The binder covers a patch of bacterial NADH-quinone oxidoreductase subunit C where a helical stretch, bearing an exposed tryptophan and several charged side chains, lies between a short strand and loops rich in leucine and proline. All structures and binding outcomes here are computed predictions, with nothing measured in an assay.

Target sequence: MNTALSTLKNKFPGISEEAATGCQIVPAQDIKEACLFLKESLGFAHLMCLTSIDYKDNLALVYNLYSYKAKEKAALKVFLDRNNPAVDSVAEIWRGADWHEREAFDMMGINFLGHPDLRRILLPDDWTGHPLRKDYAREGLEPMPHI

Starting design, a three-helix minibinder of 69 residues: SERELRVRLLTILLRRVIERFDSYSEDDKIQAKELYGQRIAAAEAGGGVPEAFRRAAQEFRAVIARWEQ

In silico complex, binder last:
Amino acid sequence: MNTALSTLKNKFPGISEEAATGCQIVPAQDIKEACLFLKESLGFAHLMCLTSIDYKDNLALVYNLYSYKAKEKAALKVFLDRNNPAVDSVAEIWRGADWHEREAFDMMGINFLGHPDLRRILLPDDWTGHPLRKDYAREGLEPMPHI
Amino acid sequence: SERELRVRLLTILLRRVIERFDSYSEDDKIQAKELYGQRIAAAEAGGGVPEAFRRAAQEFRAVIARWEQ
Repeated sequence: MNTALSTLKNKFPGISEEAATGCQIVPAQDIKEACLFLKESLGFAHLMCLTSIDYKDNLALVYNLYSYKAKEKAALKVFLDRNNPAVDSVAEIWRGADWHEREAFDMMGINFLGHPDLRRILLPDDWTGHPLRKDYAREGLEPMPHI
Repeated sequence: SERELRVRLLTILLRRVIERFDSYSEDDKIQAKELYGQRIAAAEAGGGVPEAFRRAAQEFRAVIARWEQ
């Protein structure tokens, strides 16, 4: 375990490690504070990507972060209730999160609290539902355009 | 494979971005260029991308070039 992750876990004792992936499992209520700590105190200035996952029983977000100063990567994972998926926005921490979060909202229906303009960017504003959800086709909703 | 599925998904998302690009605000256009430009480059670096992806990537680059003129 690197020094940055040890420091993070000491600051946020609710964080645990997912052994198979090395992702740090962060309670949803702690994600914004954990991200701010990683950026401001530990030098993780770059959000490399923000990935949303539908595990059927719940949803998840994975934040892949990088510190050029430490030459280290960190991966944070947050589990969300699939029926009311909400988490604080990190767009004020990393500007690049703005569009990542809008994409996840558009495709998966995750509500990013405090996001300055959480609106669809891929589908029309009047589109019903969130097409990358695994239960989307069962709801009888319009299929996403195919390639 | 997992990579093939990711590239097919990226192709679909690219076509949506291309279709809506002109309606984006200037800030949204900048973010779309940065995010999807990086995703295209990563997919191409892996080699062997499908023809549908190549066409979408080429069209995306043309949309960006026209906007930047």

At the start, the binder's first helix lies along the target's loops, touching Leu122, Leu132, Met144 and Ile147. Its second helix and the preceding loop gather around the target's Trp99 and Glu103. Mutations are always in the binder, and each trial is compared with the incumbent, the best design so far.

## Trial 1: Q31N/R54V

Gln31, on the second helix, rests against the target's Asp98 and Trp99 and hydrogen bonds to the Trp99 backbone. Arg54, on the third, has no lasting target contact. Under Q31N/R54V, the interface is predicted to weaken. The variant has no reliable placement. The shorter asparagine may miss the backbone bond, but the two mutations cannot be separated.

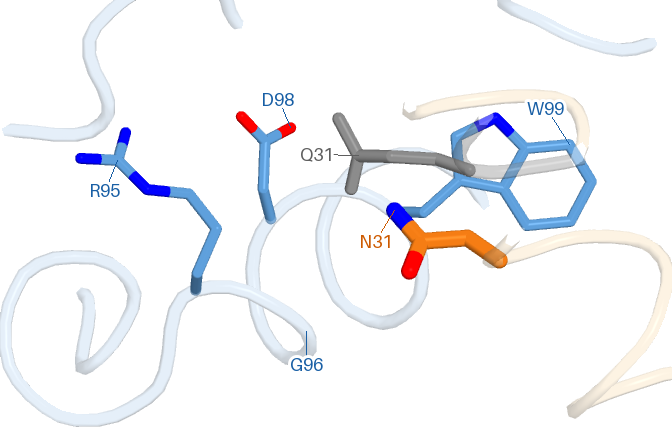
Q31N near the target's Arg95, Asp98 and Trp99, with the old side chain gray, the new one orange and target residues blue. Each close-up shows one of several predicted models, with close polar atoms joined by dashes; the text follows the consensus of the predictions, so the two can differ.

## Trial 2: R39Q

Arg39, on the second helix, forms a salt bridge with the target's Glu103. R39Q makes for a worse predicted binder, and its position on the target is uncertain. Glutamine is polar but neutral, so the lost charge pairing is the likely cost.

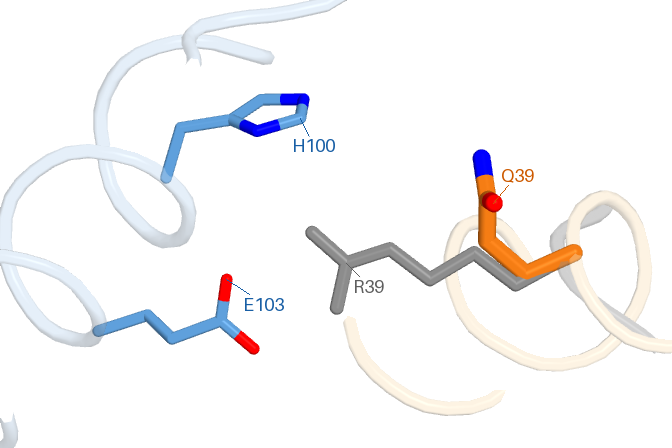
R39Q laid onto the earlier pose, beside the target's His100 and Glu103.

## Trial 3: Q31N/Q58R

Gln31 again gives up its place against the target's Asp98 and Trp99, this time alongside Gln58, a third-helix residue without steady target contact. Versus the incumbent, the variant is probably the weaker binder. No dependable pose emerges. Sharing Q31N with trial 1 suggests that asparagine suits the starting design poorly, though neither trial isolates it.

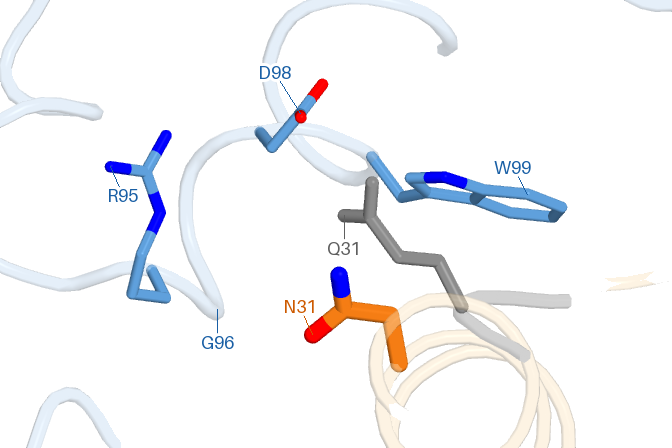
Q31N with the target's Arg95, Gly96, Asp98 and Trp99.

## Trial 4: V17F/R20Y

Both positions are on the first helix, where Val17 grazes the target's Leu122 and Arg20 lies against it. The binder bearing V17F/R20Y is predicted to engage the target less tightly than the incumbent does. Its docking is unresolved. Two aromatic rings may crowd Leu122, although either could be responsible alone.

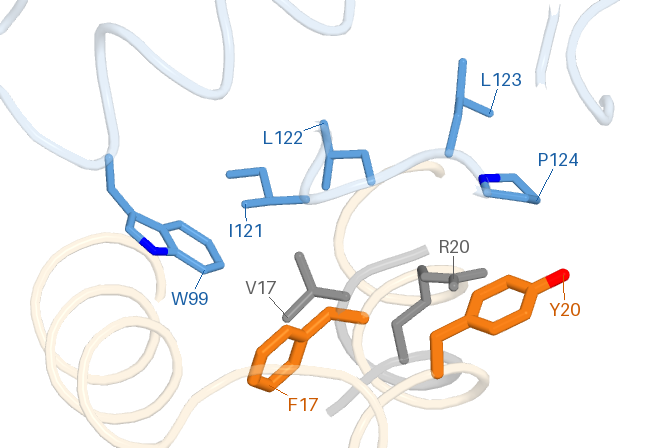
V17F/R20Y laid onto the earlier pose, near the target's Trp99 and Ile121 to Pro124.

## Trial 5: R16K/Y24E

Arg16 touches the target's Leu122 and hydrogen bonds to its backbone. Tyr24, in the loop after the first helix, leans on the target's Trp99 and bonds to the Ile121 backbone. With these mutations, the modelled interface becomes weaker, and no clear pose remains. Lysine lacks arginine's spread of hydrogen bond donors, and glutamate puts a charge where a ring met the indole. Either could matter.

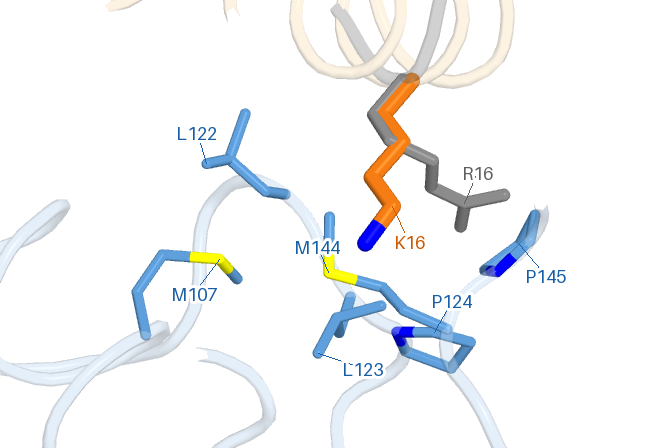
R16K laid onto the earlier pose, near the target's Leu122, Leu123, Met144 and Pro145.

## Trial 6: Y24Q

This mutation alone replaces the tyrosine that meets the target's Trp99 and Ile121. Y24Q is expected to make a worse binder, and the variant cannot be placed with confidence. Glutamine can still hydrogen bond, so the more likely loss is nonpolar surface against the tryptophan.

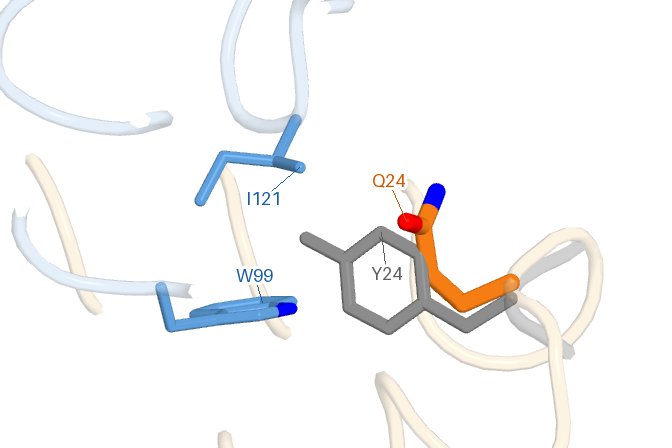
Y24Q laid onto the earlier pose, with the target's Trp99 and Ile121.

## Trial 7: L13M/E51P

Leu13, on the first helix, only brushes the target's Glu103, Met107, Leu122 and Met144. Glu51, on the third, holds no steady contact. This variant is probably a stronger binder than the incumbent, and both mutations are carried forward.

Met13 settles against the target's Leu122, while Pro51 stays out of the interface. Arg20 gains a salt bridge to the target's Asp125, although Asp27 comes near the like-charged Asp98 and Gln31 loses its backbone bond. Flexible methionine may fit the hydrophobic surface better, but proline could also contribute through the binder's fold.

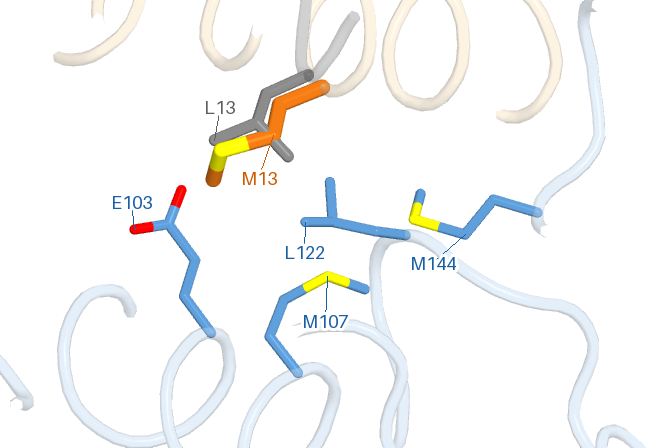
L13M among the target's Glu103, Met107, Leu122 and Met144.

## Trial 8: Q31N

In the new incumbent, Gln31 simply rests on the target's Trp99. With Q31N alone, the binder is computed to hold the target less tightly. Asn31 still touches Trp99, but the pose shifts. Arg6 and Leu9 gain contacts around the target's Trp127, Pro131 and Leu132, while Arg20 loses its hold on Ile121, Leu122 and the Leu123 backbone. In this setting, the exchange appears unfavorable.

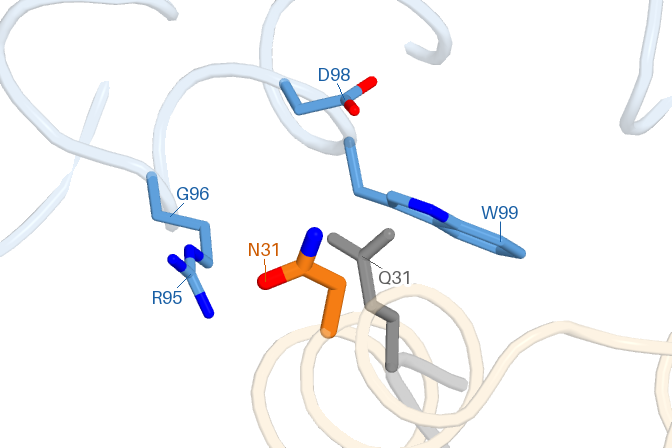
Q31N beside the target's Arg95, Asp98 and Trp99.

## Trial 9: D28E/L35M

Asp28, on the second helix, touches and hydrogen bonds to the target's Trp99 and forms salt bridges with Arg102 and Arg119. Leu35 also lies against Trp99. Under D28E/L35M, the predicted interface weakens, leaving no trustworthy pose. Glutamate keeps the charge but may overshoot a closely spaced polar network. The methionine's share is unknown.

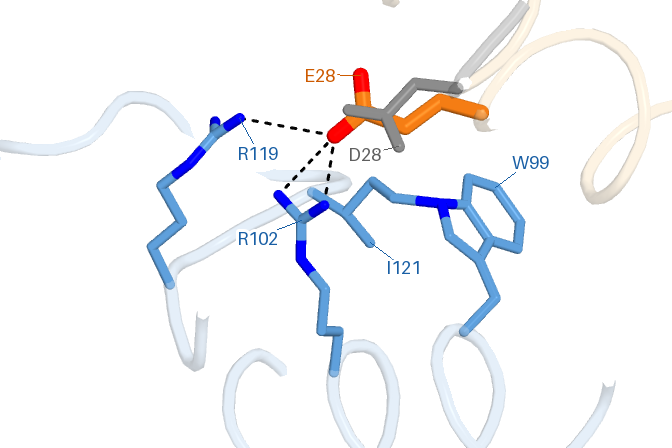
D28E with the target's Trp99, Arg102, Arg119 and Ile121.

## Trial 10: Y24I/Q31F

Tyr24 and Gln31 both contact the target's Trp99, and Tyr24 also bonds to the Ile121 backbone. Y24I/Q31F makes for a far worse binder in the prediction, with no settled placement. Both replacements are hydrophobic, so that property alone is apparently insufficient here. Branched isoleucine or bulky phenylalanine may be the wrong shape.

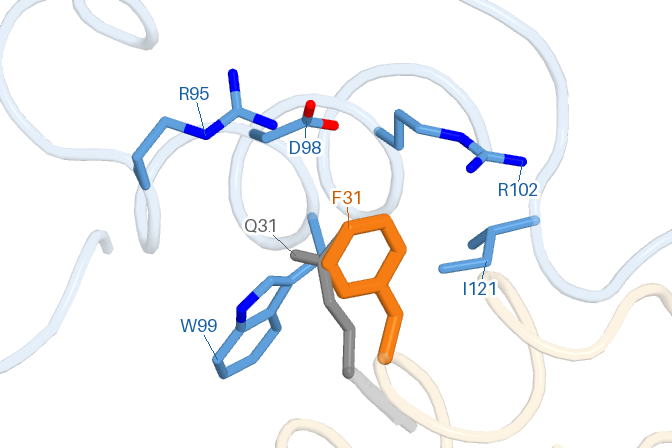
Q31F near the target's Arg95, Asp98, Trp99 and Arg102.

## Trial 11: R16Y/Y36M

Arg16 bonds to the target's Leu122 backbone and touches Leu122 and Pro145. Tyr36, on the second helix, hydrogen bonds to the target's Glu103. Against the incumbent, this variant is probably the weaker binder. Its pose is uncertain. A rigid tyrosine may be unable to follow arginine's path to the loop backbone, though the change at 36 confounds that reading.

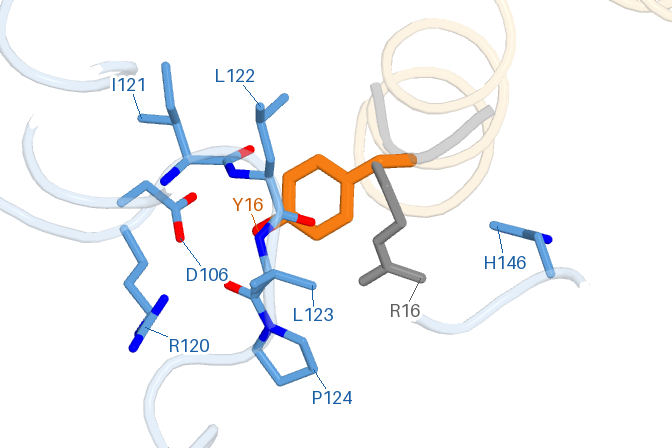
R16Y laid onto the earlier pose, along the target's Arg120 to Pro124.

## Trial 12: Y24L/Y36L

Tyr24 contacts the target's Trp99 and bonds to the Ile121 backbone, while Tyr36 bonds to Glu103. The binder bearing Y24L/Y36L is predicted to engage the target more tightly, and it becomes the incumbent.

Leu24 keeps the Trp99 contact without the hydrogen bond, and Leu36 has no steady partner. The pose shifts, bringing Leu5 and Arg6 onto the target's Leu132 and Leu9 onto Met107. Arg16 loses its bond to the Leu122 backbone, and Arg20 leaves Ile121 and Leu122. Neither tyrosine bond seems essential. The smaller side chains may let the first helix seat better, but neither mutation can be credited alone.

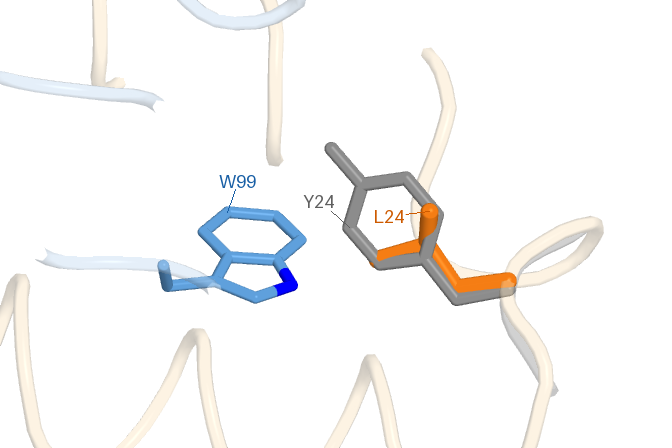
Y24L beside the target's Trp99, with the old binder laid onto the new pose.

## Trial 13: R8W/D28H

Arg8, on the first helix, has no regular target partner. Asp28 touches and bonds to the target's Trp99 and pairs with Arg102, though it also sits near Asp98. Under R8W/D28H, the interface is predicted to become much weaker. No credible pose is found. Histidine removes the carboxylate that served both Trp99 and Arg102, a plausible cost, but the added tryptophan may also interfere.

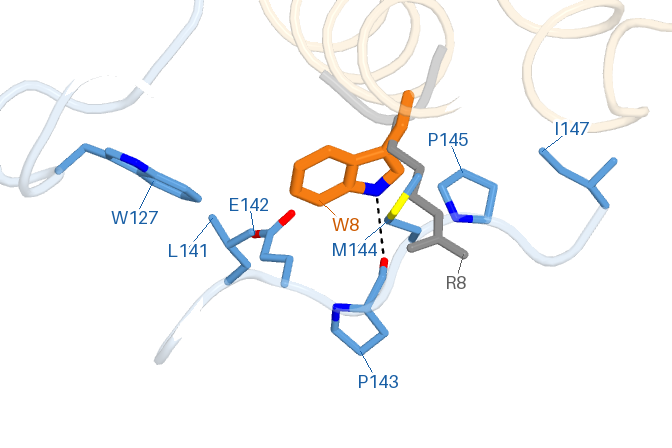
R8W near the target's Trp127, Met144, Pro145 and Ile147.

## Trial 14: R16W/R20Y

Arg16 now runs along the target's Leu122, Leu123 and Pro124, bonds to the backbones of Ile121 and Leu123, and forms a salt bridge with Asp125. Arg20 just skims Asp125. The pair makes for a much worse predicted binder, without a well-defined pose. Tryptophan could hardly reproduce Arg16's polar network, although R20Y also appeared in the weaker variant of trial 4.

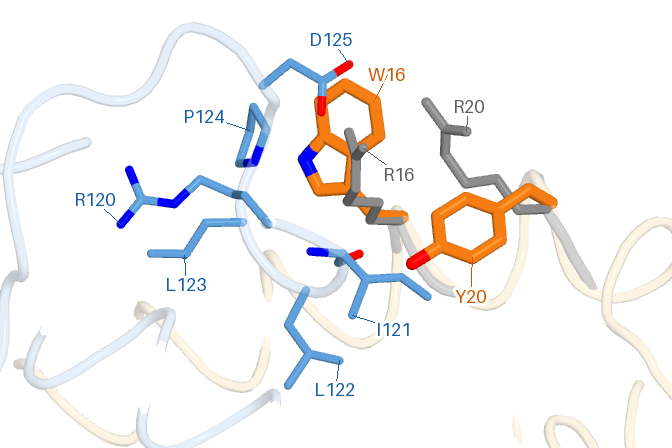
R16W/R20Y laid onto the earlier pose, along the target's Arg120 to Asp125.

## Trial 15: R39E

Arg39 still forms its salt bridge with the target's Glu103. Versus the incumbent, the R39E variant is probably far weaker. It finds no convincing placement. Reversing the charge likely turns attraction into repulsion, consistent with the milder loss from neutral glutamine in trial 2.

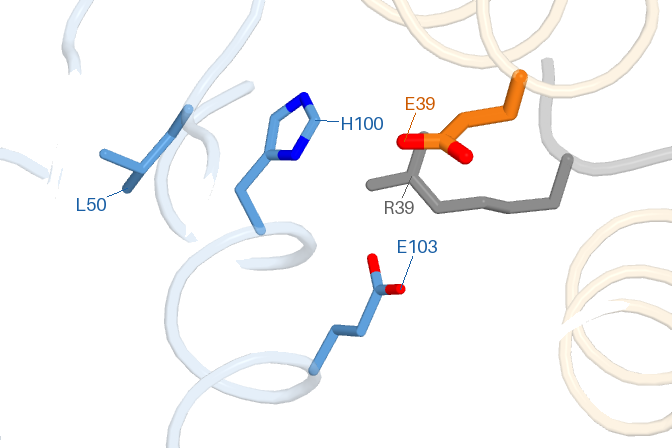
R39E facing the target's Leu50, His100 and Glu103.

## Trial 16: R8W/D27R

Arg8 lacks a steady contact, while Asp27, on the second helix, pairs with the target's Arg95 but lies close to Asp98. The binder bearing R8W/D27R is modelled as engaging the target far less tightly.

Trp8 meets the target's Met144 and Pro145, and Arg27 forms a salt bridge with Asp98. However, the pose shifts. Leu9 leaves the target's Met107, Trp127 and Pro131, while it and Ile12 reach Leu122 and Arg6 bonds to the Ser52 backbone. The new contacts may come at the expense of Leu9's seating and the Arg95 pairing.

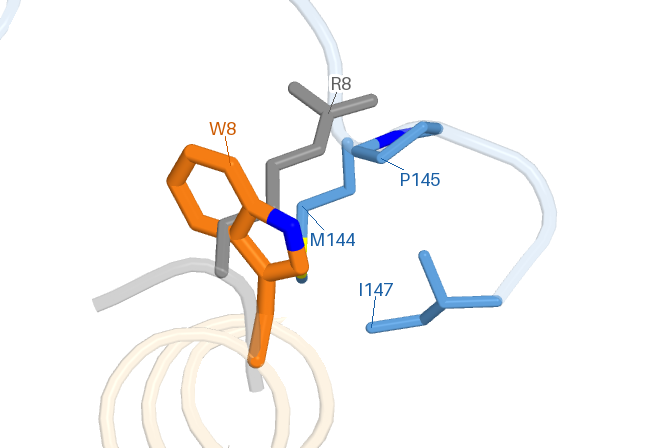
R8W with the target's Met144, Pro145 and Ile147.

## Trial 17: R39P

The arginine paired with the target's Glu103 is replaced by proline. Under R39P, the computed interface becomes far weaker, and the binder's position is left in doubt. As with the other replacements here, the salt bridge cannot form, and proline may also distort the second helix.

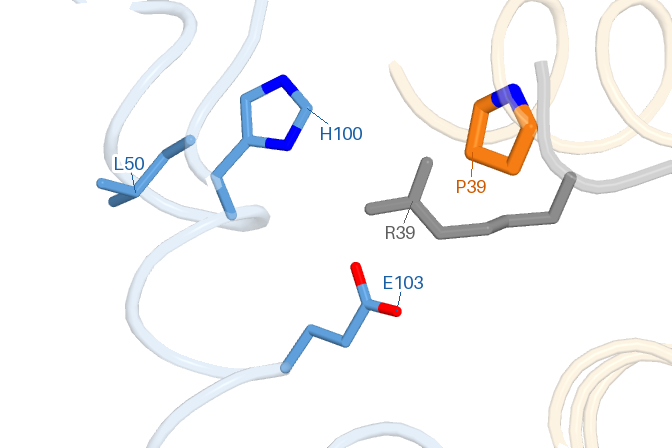
R39P near the target's Leu50, His100 and Glu103.

## Trial 18: Q31N

Gln31 rests on the target's Trp99, now in a binder carrying Leu24 and Leu36. Here Q31N makes for a far better predicted binder, and it is kept.

Asn31 touches both Asp98 and Trp99 of the target. Arg6 gains a bond to the Ser52 backbone, Leu9 reaches Met144 and Ile12 reaches Leu122, while both leave Trp127 and Ile12 also leaves Pro124. The same mutation weakened predicted binding in trial 8, and only Y24L/Y36L separates the two backgrounds. The shorter amide may fit once the tyrosines are gone, though the contacts do not fully explain the size of the gain.

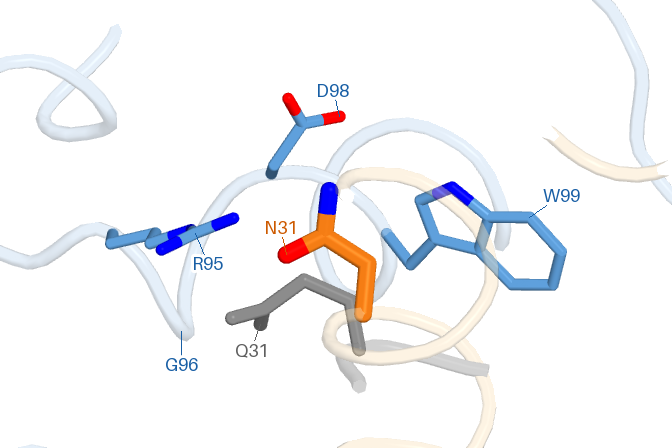
Q31N alongside the target's Arg95, Gly96, Asp98 and Trp99.

## The final design

The best design overall comes from trial 18 and carries L13M/Y24L/Q31N/Y36L/E51P. It is predicted to bind far better than the start, with a confidently modelled interface.

Final sequence: SERELRVRLLTIMLRRVIERFDSLSEDDKINAKELLGQRIAAAEAGGGVPPAFRRAAQEFRAVIARWEQ

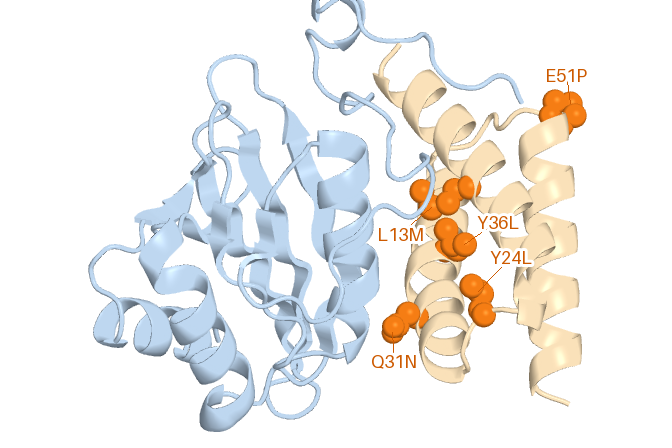
The whole final complex, with the target pale blue, the binder pale orange and side chains that differ from the start as orange spheres.

## What this target wants

The predictions favor a binder that surrounds the target's Trp99. In the final design, Val17, Asn31, Ala32 and Leu35 contact it, while Asp28 hydrogen bonds to it and pairs with the target's Arg119. Asparagine is favored at 31 only with leucines at 24 and 36, so a mutation rejected in one background can merit another test.

Along the first helix, the favored designs offer aliphatic side chains and methionine. Leu5, Leu9, Ile12 and Met13 cover the target's Met107, Ile121, Leu122, Pro131, Leu132, Met144 and Ile147, and Arg16 bonds to the Leu122 backbone. The best-supported charge preference is arginine at 39, opposite the target's Glu103, since all three single replacements lower predicted binding. Asp27 and Glu2 add salt bridges to the target's Arg95 and Lys134.

The predictions disfavor losing the positive charge at 39 or placing glutamine at 24. More tentatively, because these changes come only in pairs, they argue against replacing Arg16, Asp27 or Asp28, and against aromatic rings at 8, 17, 20 and 31.